Designing a minibinder against a bacterial DUF4258 domain-containing protein

Target sequence: MKQAEFRFWVDAETGEAHIYRHGVTEAEVEEVFDFGVEVHTGRGDTRVLEGPTAAGQVLRVVYLPEPDADAVFVITAYRLEGKALQSYQKRRRKRSR

Starting binder sequence: QRRSRFPPSYPTARVIKEFLQLAQEFHQARRRGSPREEELKRRIEETAREYPEAVEQLQEIFPDLFPPDDPEAKQMAPVLEIARKALAKLRQ

This is the structural model for those sequences.
């Protein structure tokens, strides 16, 4: 079975993925790709994915597809909190009904 | 009649990644007072003129899709201002 390759935007100063500054790991992002749903944005190639990690935290992942490389390029990912989390929960309840 | 083969293309991930790289290099050059800052400004302007749709896409990503007050999103603002100004001159 083939899996898409995950590539991450790197912080120029640290050499580390930008998501680390938000306390998010690559594994957590990959879990959201397994369990999350895409949010319709109408923003060209940009994709937004929202969903839970295995631990139950809800992330937003912003990424670009790279179909020529069979990959995704993750720009950022972070935990939804407050109003953004509440909005996600309302949308999820409507889909499950 | 045959349908159009393709709608107008969106920028590929390659162009967006090029802008992200230019932004990081421009920020570093500005902080260091490097003469590369002016060269990088010209490259930002040229890329914006060639791919105006990429500038629009970047403006929708930054800052709105990032966490509030994200420092990396803030460093993109000067790059997008350079790009926006270059596109505004084209429309004169």
């Amino acid at each position: 079975m083939k899996q898409a390759e995950f590539r991450f935007w790197v912080d120029a100063e640290t050499g580390e993925a930008h998501i680390y500054r938000h306390g998010v790991t690559e594994a957590e992002v990959e879990e959201v790709f397994d369990f999350g749903v895409e949010v319709h944005t109408g923003r060209g190639d940009t994709r937004v994915l929202e969903g839970p990690t295995a631990a139950g935290q809800v992330l937003r992942v912003v990424y670009l597809p790279e179909p020529d490389a069979d990959a995704v390029f993750v720009i950022t990912a972070y935990r939804l909190e407050g109003k953004a989390l509440q909005s996600y929960q309302k949308r999820r309840r409507k889909r499950s009904r | 009649q045959r349908r159009s083969r393709f709608p107008p293309s969106y920028p590929t991930a390659r162009v967006i990644k090029e802008f992200l790289q230019l932004a990081q290099e421009f920020h570093q050059a500005r902080r260091r007072g490097s003469p590369r800052e002016e060269e990088l400004k010209r490259r930002i302007e040229e890329t914006a003129r060639e791919y105006p749709e990429a500038v629009e896409q970047l403006q929708e990503i930054f800052p709105d899709l990032f966490p509030p007050d994200d420092p990396e999103a803030k460093q993109m603002a000067p790059v997008l201002e350079i790009a926006r100004k270059a596109l505004a001159k084209l429309r004169q």

All structures and binding changes here came from computer predictions, with nothing measured in the lab.

Round 1. Applying I61R+D64W to the starting binder made predicted binding go down. In the binder's third helix, D64 had only grazed target R43, whereas W64 lay against target V39, V48 and R60. R61 kept the isoleucine's contact with target T46 and added a hydrogen bond to its backbone. However, the binder shifted, and its F62 left target W9. Neither substitution could be blamed individually.

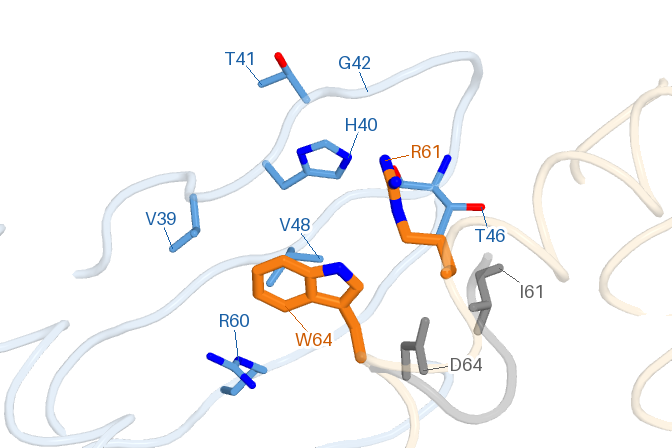
I61R+D64W beside target V39, T46, V48 and R60, with old side chains in gray, new ones in orange and target residues in blue. Each close-up shows one of several predicted models, with close polar atoms joined by dashes; some don't hold up in repeat predictions, and the text doesn't count them.

Round 2. Introduced into the best design so far, still the starting sequence, L65I produced a predicted loss in binding. The leucine, in the third helix, had rested on target R43, V48 and V62. Isoleucine traded these for target I75 as the binder moved. It branches closer to the backbone, so it probably could not fill the same space.

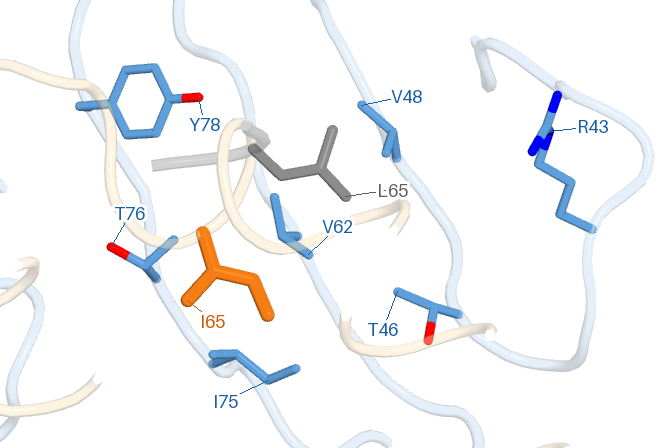
L65I with target R43, V48, V62 and I75.

Round 3. The L65E variant was predicted to perform worse than the best design so far. Glutamate kept the contact with target V48 and a backbone hydrogen bond to target Y78, but lost target R43 and V62. Despite the arginines nearby, it formed no salt bridge, which suggested a poorly compensated charge on a greasy patch.

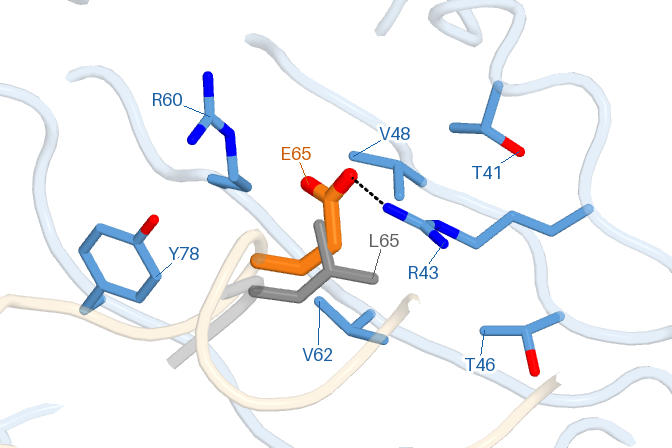
L65E with target R43, V48, V62 and Y78.

Round 4. Following Q24N+E72L, predicted binding was reduced. In the binder's first helix, N24 preserved the hydrogen bond to the backbone of target V10 and also touched target W9 and A12. In the fourth helix, L72 lay against target W9 and H18 but gave up glutamate's salt bridge with target R21. That lost charge pair was a plausible cause, though it was not tested separately.

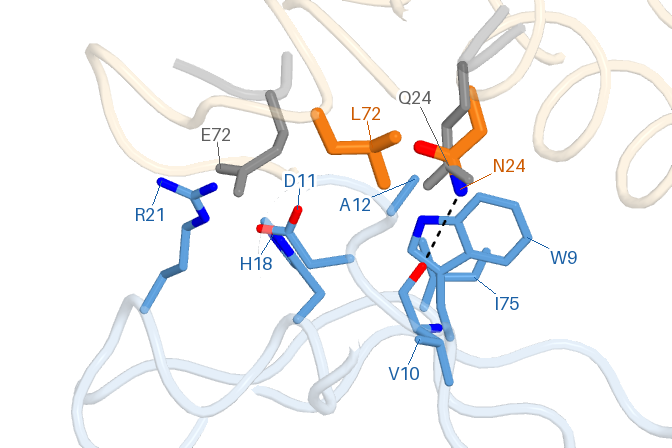
Q24N+E72L with target W9, V10, A12, H18 and R21.

Round 5. The thing to know about P67R+E72Y was that it greatly weakened the predicted interaction. Binder R67, in the loop after the third helix, touched target H22 and Y78 just as proline had. Y72 reached target W9 and H18 but let go of target R21, and the binder shifted. Losing that salt bridge, losing proline's rigidity, or both could have been responsible.

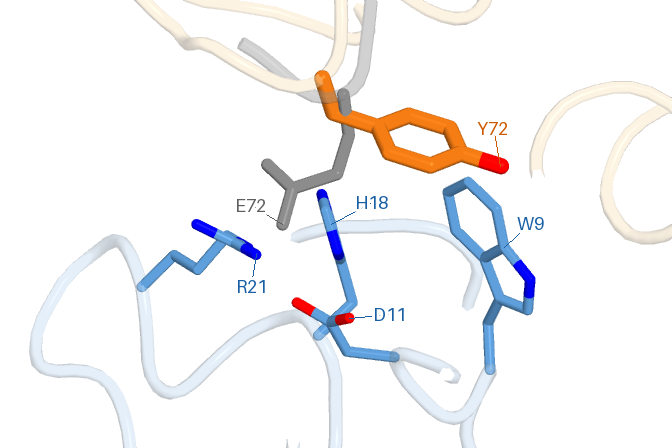
E72Y with target W9, H18 and R21.

Round 6. With P11H+F66N applied, predicted binding fell. Both positions lay in binder loops. P11 had only brushed target D45, and histidine found no lasting partner. F66 had nestled against target W9, I75 and T76, whereas the small, polar asparagine made only glancing contacts. Uncovering that hydrophobic surface seemed the likelier problem.

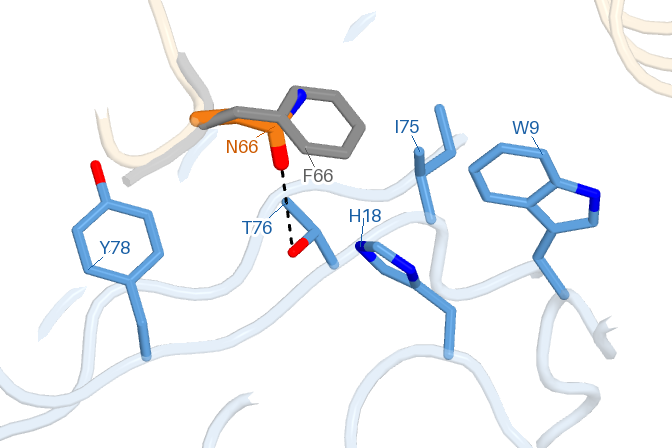
F66N with target W9, H18, I75, T76 and Y78.

Round 7. Introduced into the best design so far, Y10Q produced no net change in predicted binding. The tyrosine, in the loop before the first helix, had leaned on target G44, while glutamine just skimmed target D45. The ring apparently contributed little.

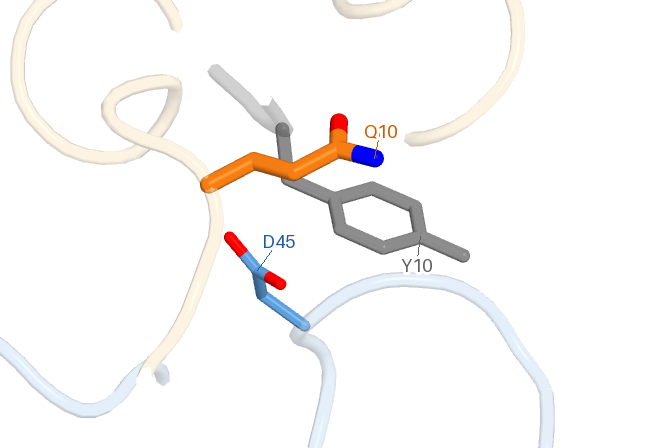
Y10Q near target D45, with the old binder overlaid on the new pose.

Round 8. The P11S+L65I variant was predicted to perform far worse than the best design so far. Binder S11 made no steady contact. I65 again abandoned target R43, V48 and V62, settling on target I75 and T76. The binder shifted, and its Q24 lost the hydrogen bond to target V10. The drop exceeded that from L65I alone, hinting that proline helped shape the binder's early loop.

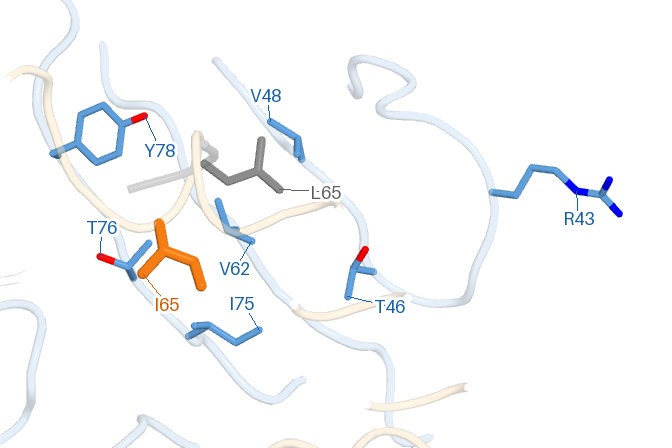
L65I with target V48, V62, I75 and T76.

Round 9. Following S9R, predicted binding was essentially unaltered. Serine, in that same early loop, had no steady partner, and arginine came only fleetingly near target D45. Placing opposite charges in the same neighborhood was evidently not enough.

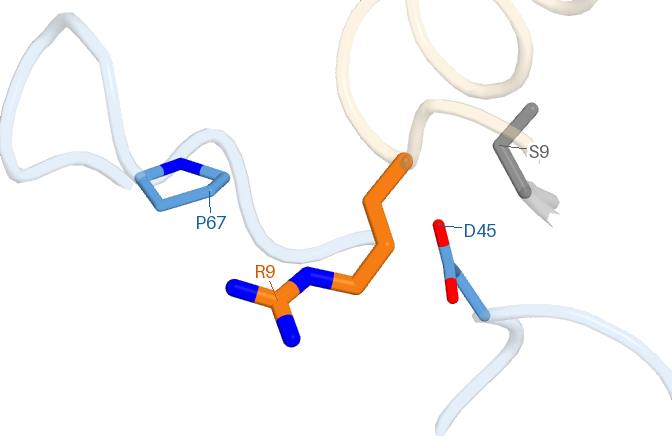
S9R near target D45 and P67, with the old binder overlaid on the new pose.

Round 10. The thing to know about Y10M+Q57Y was that it sharply weakened predicted binding. Binder M10 lost touch with the target. Y57, in the third helix, kept a hydrogen bond to target T46 and added contact with target G44, but the binder shifted and its F62 and F66 both left target W9. Since position 10 had tolerated glutamine, the bulkier residue at 57 was the stronger suspect.

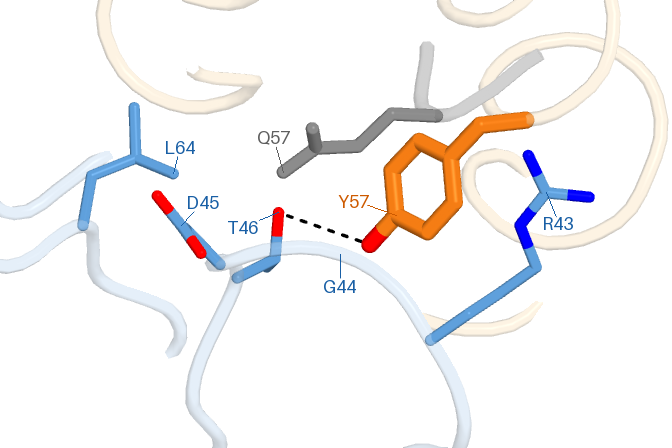
Q57Y with target G44, D45 and T46.

Round 11. Applying D64W+L65I made predicted binding go up, and this became the best design so far. The binder repositioned, with W64 covering target V39, V48 and R60 and hydrogen-bonding through its backbone to target Y78, while I65 moved onto target I75. L65I alone had hurt, so adding tryptophan made the difference in that background. The broad ring probably took over the V48 surface that leucine had vacated, letting the neighbors share the target's sheet. Round 1 showed that W64 did not guarantee a gain in other company.

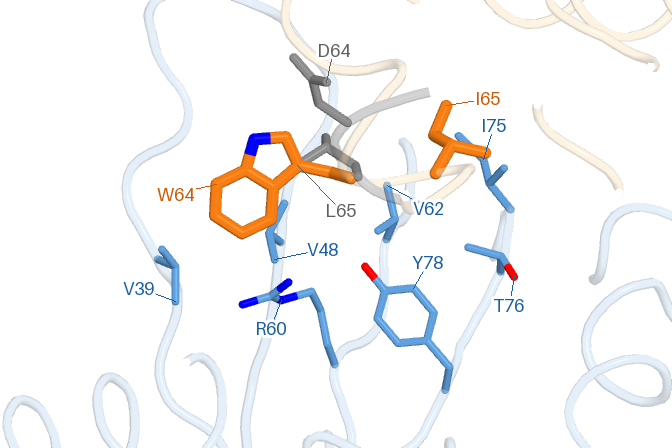
D64W+L65I with target V39, V48, R60 and I75.

Round 12. Introduced into the best design so far, Q28L left predicted binding about level and was not kept. Both side chains, on the binder's first helix, rested against target E13. A more hydrophobic residue seemed to offer nothing beside this charged loop position.

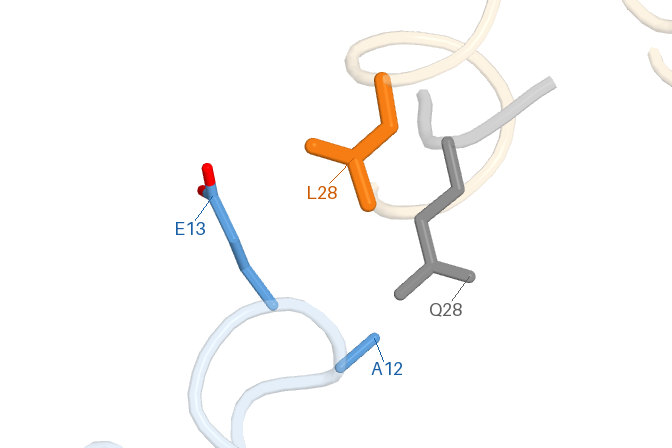
Q28L with target A12 and E13.

Round 13. The R3K+F66R variant was predicted to perform worse than the best design so far. Binder position 3, near the N-terminus, had no steady target contact with either residue. R66 hydrogen-bonded to target H22 and touched target Y78, but gave up phenylalanine's contact with target W9. As in round 6, a polar replacement at 66 accompanied a loss, suggesting a need for the hydrophobic ring.

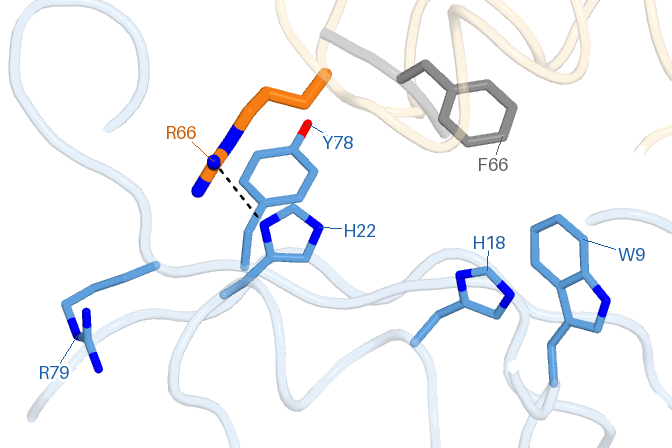
F66R with target W9, H22 and Y78.

Round 14. Following R3N, predicted binding was effectively unchanged. Neither side chain engaged the target. This indifference at binder position 3 pointed further toward F66R as the cause of the previous loss.

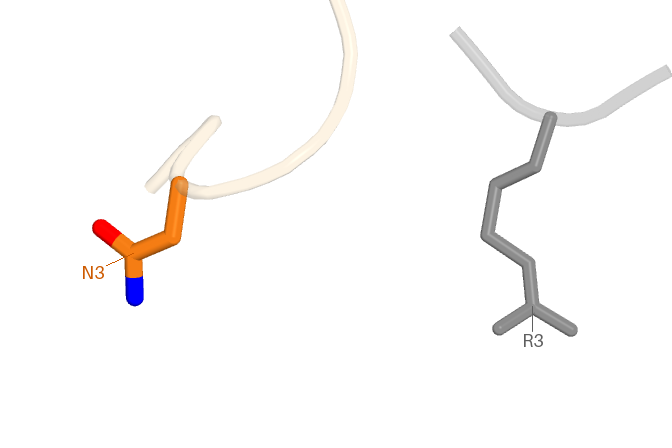
R3N, with the old binder overlaid on the new pose and no target residue close enough to draw.

Round 15. The thing to know about T12V+I65L was that it weakened the predicted interaction. Binder V12, in the first helix, brushed target D45 as threonine had. The restored leucine moved from target I75 to V62 without regaining target V48. Isoleucine may have been the better neighbor for W64, although removing threonine's hydroxyl could also have mattered.

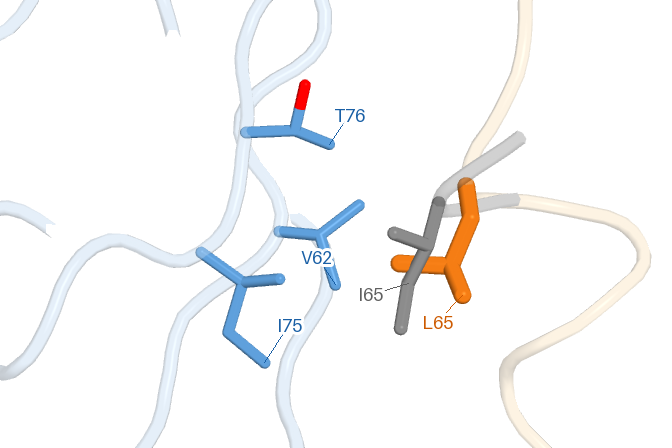
I65L with target V62, I75 and T76.

Round 16. With Q75E applied, predicted binding rose, and the substitution joined D64W+L65I in the best design so far. Glutamine, in the binder's fourth helix, had no steady partner. The similarly sized glutamate formed a salt bridge with target R21, which binder E72 also engaged. Sitting a helical turn apart, the two acids could face the same arginine, which probably explained the gain.

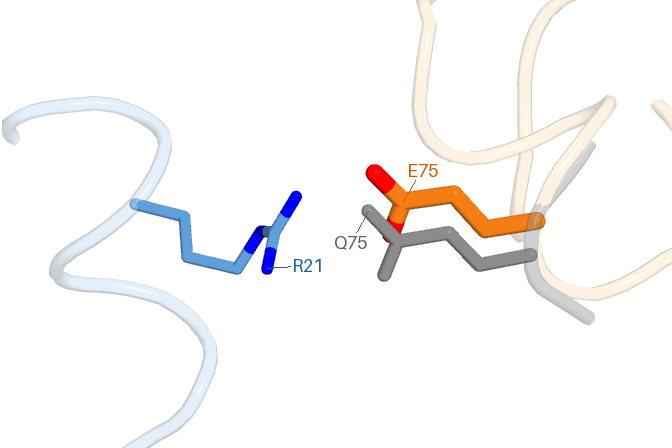
Q75E with target R21.

Round 17. Introduced into the best design so far, A13W+Q24H produced a large predicted loss in binding. In the binder's first helix, W13 extended from target L64 to target E66, P67 and D68, but binder positions 12 and 13 lost their hydrogen bonds to target D45. H24 still touched target W9 but lost glutamine's hydrogen bonds to the backbone of target V10 and A12. Binder F66 also left target W9. The extra surface apparently could not repay these losses.

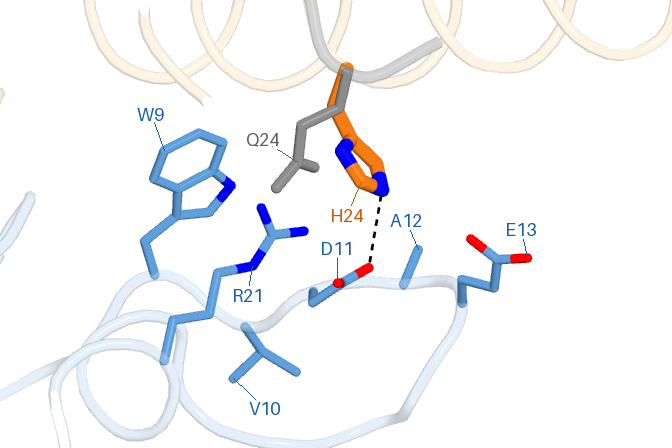
Q24H with target W9, V10 and A12.

Round 18. The A13F variant was predicted to perform on par with the best design so far and was not kept. Phenylalanine touched target L64, E66 and P67, and binder R14 gained a salt bridge with target D68, while the hydrogen bonds from binder positions 12 and 13 to target D45 again disappeared. The changes seemed to cancel. Since a ring could fit here, the previous loss probably reflected Q24H or tryptophan's greater bulk.

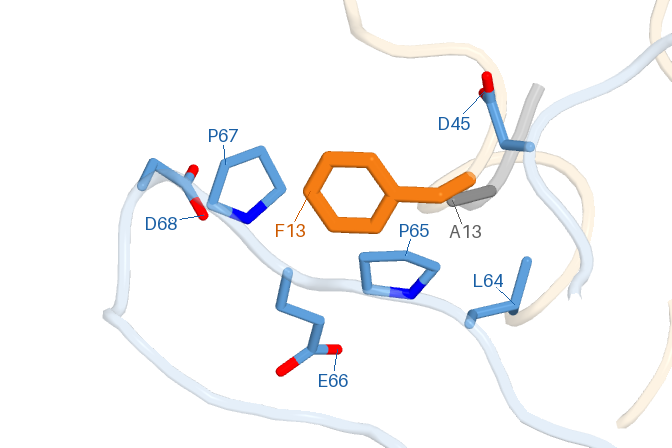
A13F with target D45, L64, E66 and P67.

Round 19. Following S9R+E72D, predicted binding was reduced. Binder R9 now formed a salt bridge with target D45, and D72 retained glutamate's contacts with target H18 and R21, including the salt bridge. The contacts did not explain the loss. S9R had been neutral in an earlier background, so aspartate's shorter reach or poorer helix propensity was a possible cause.

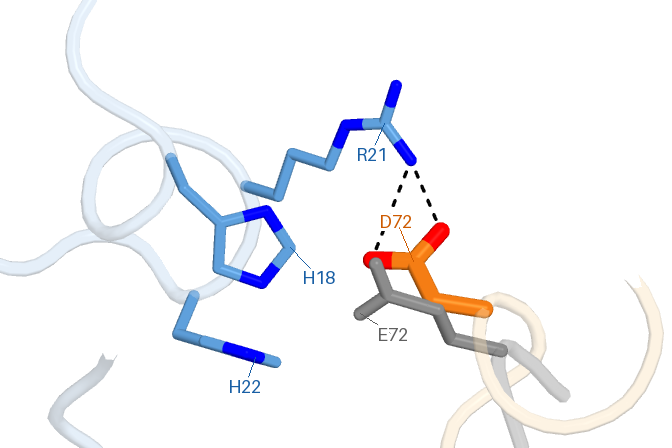
E72D with target H18, R21 and H22.

The best design overall came from round 16 and carried D64W+L65I+Q75E. It had a confidently modeled interface and was predicted to bind better than the starting design.

Final binder sequence: QRRSRFPPSYPTARVIKEFLQLAQEFHQARRRGSPREEELKRRIEETAREYPEAVEQLQEIFPWIFPPDDPEAKEMAPVLEIARKALAKLRQ

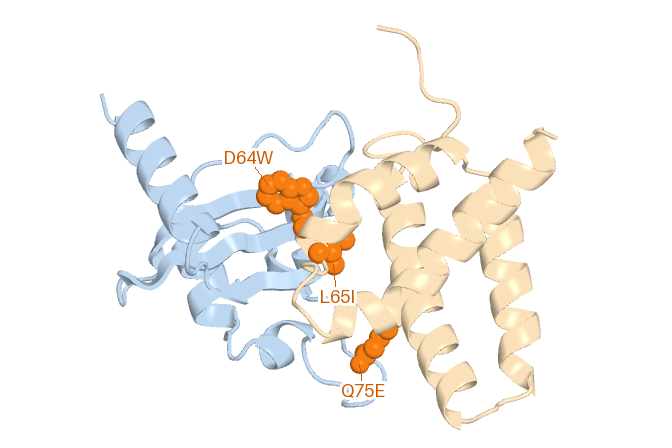
The final complex, with the target in pale blue, the binder in pale orange and side chains that differ from the start as orange spheres.

For this target, the predictions favored hydrophobic coverage of the sheet and neighboring loops. That meant tryptophan at binder position 64 over target V39, T41, V48 and R60, paired with isoleucine at 65 on target I75, and phenylalanine at 66 against target W9. Binder I16, L20 and I61 supplied further packing.

Around that core, the predictions favored glutamates at binder positions 72 and 75 facing target R21, and retained Q24 for hydrogen bonds to the backbone of target V10 and A12. Binder K17 and R31 paired with target E66 and E13, though neither was varied. Binder positions 3, 9, 10, 13 and 28 each tolerated a substitution without benefiting from it.

The predictions argued against glutamate at 65, or isoleucine there without W64. With less certainty, because they came in pairs, they also disfavored polar residues at 66, replacing E72 or Q24, arginine at 61, tyrosine at 57, and removing the prolines at 11 and 67.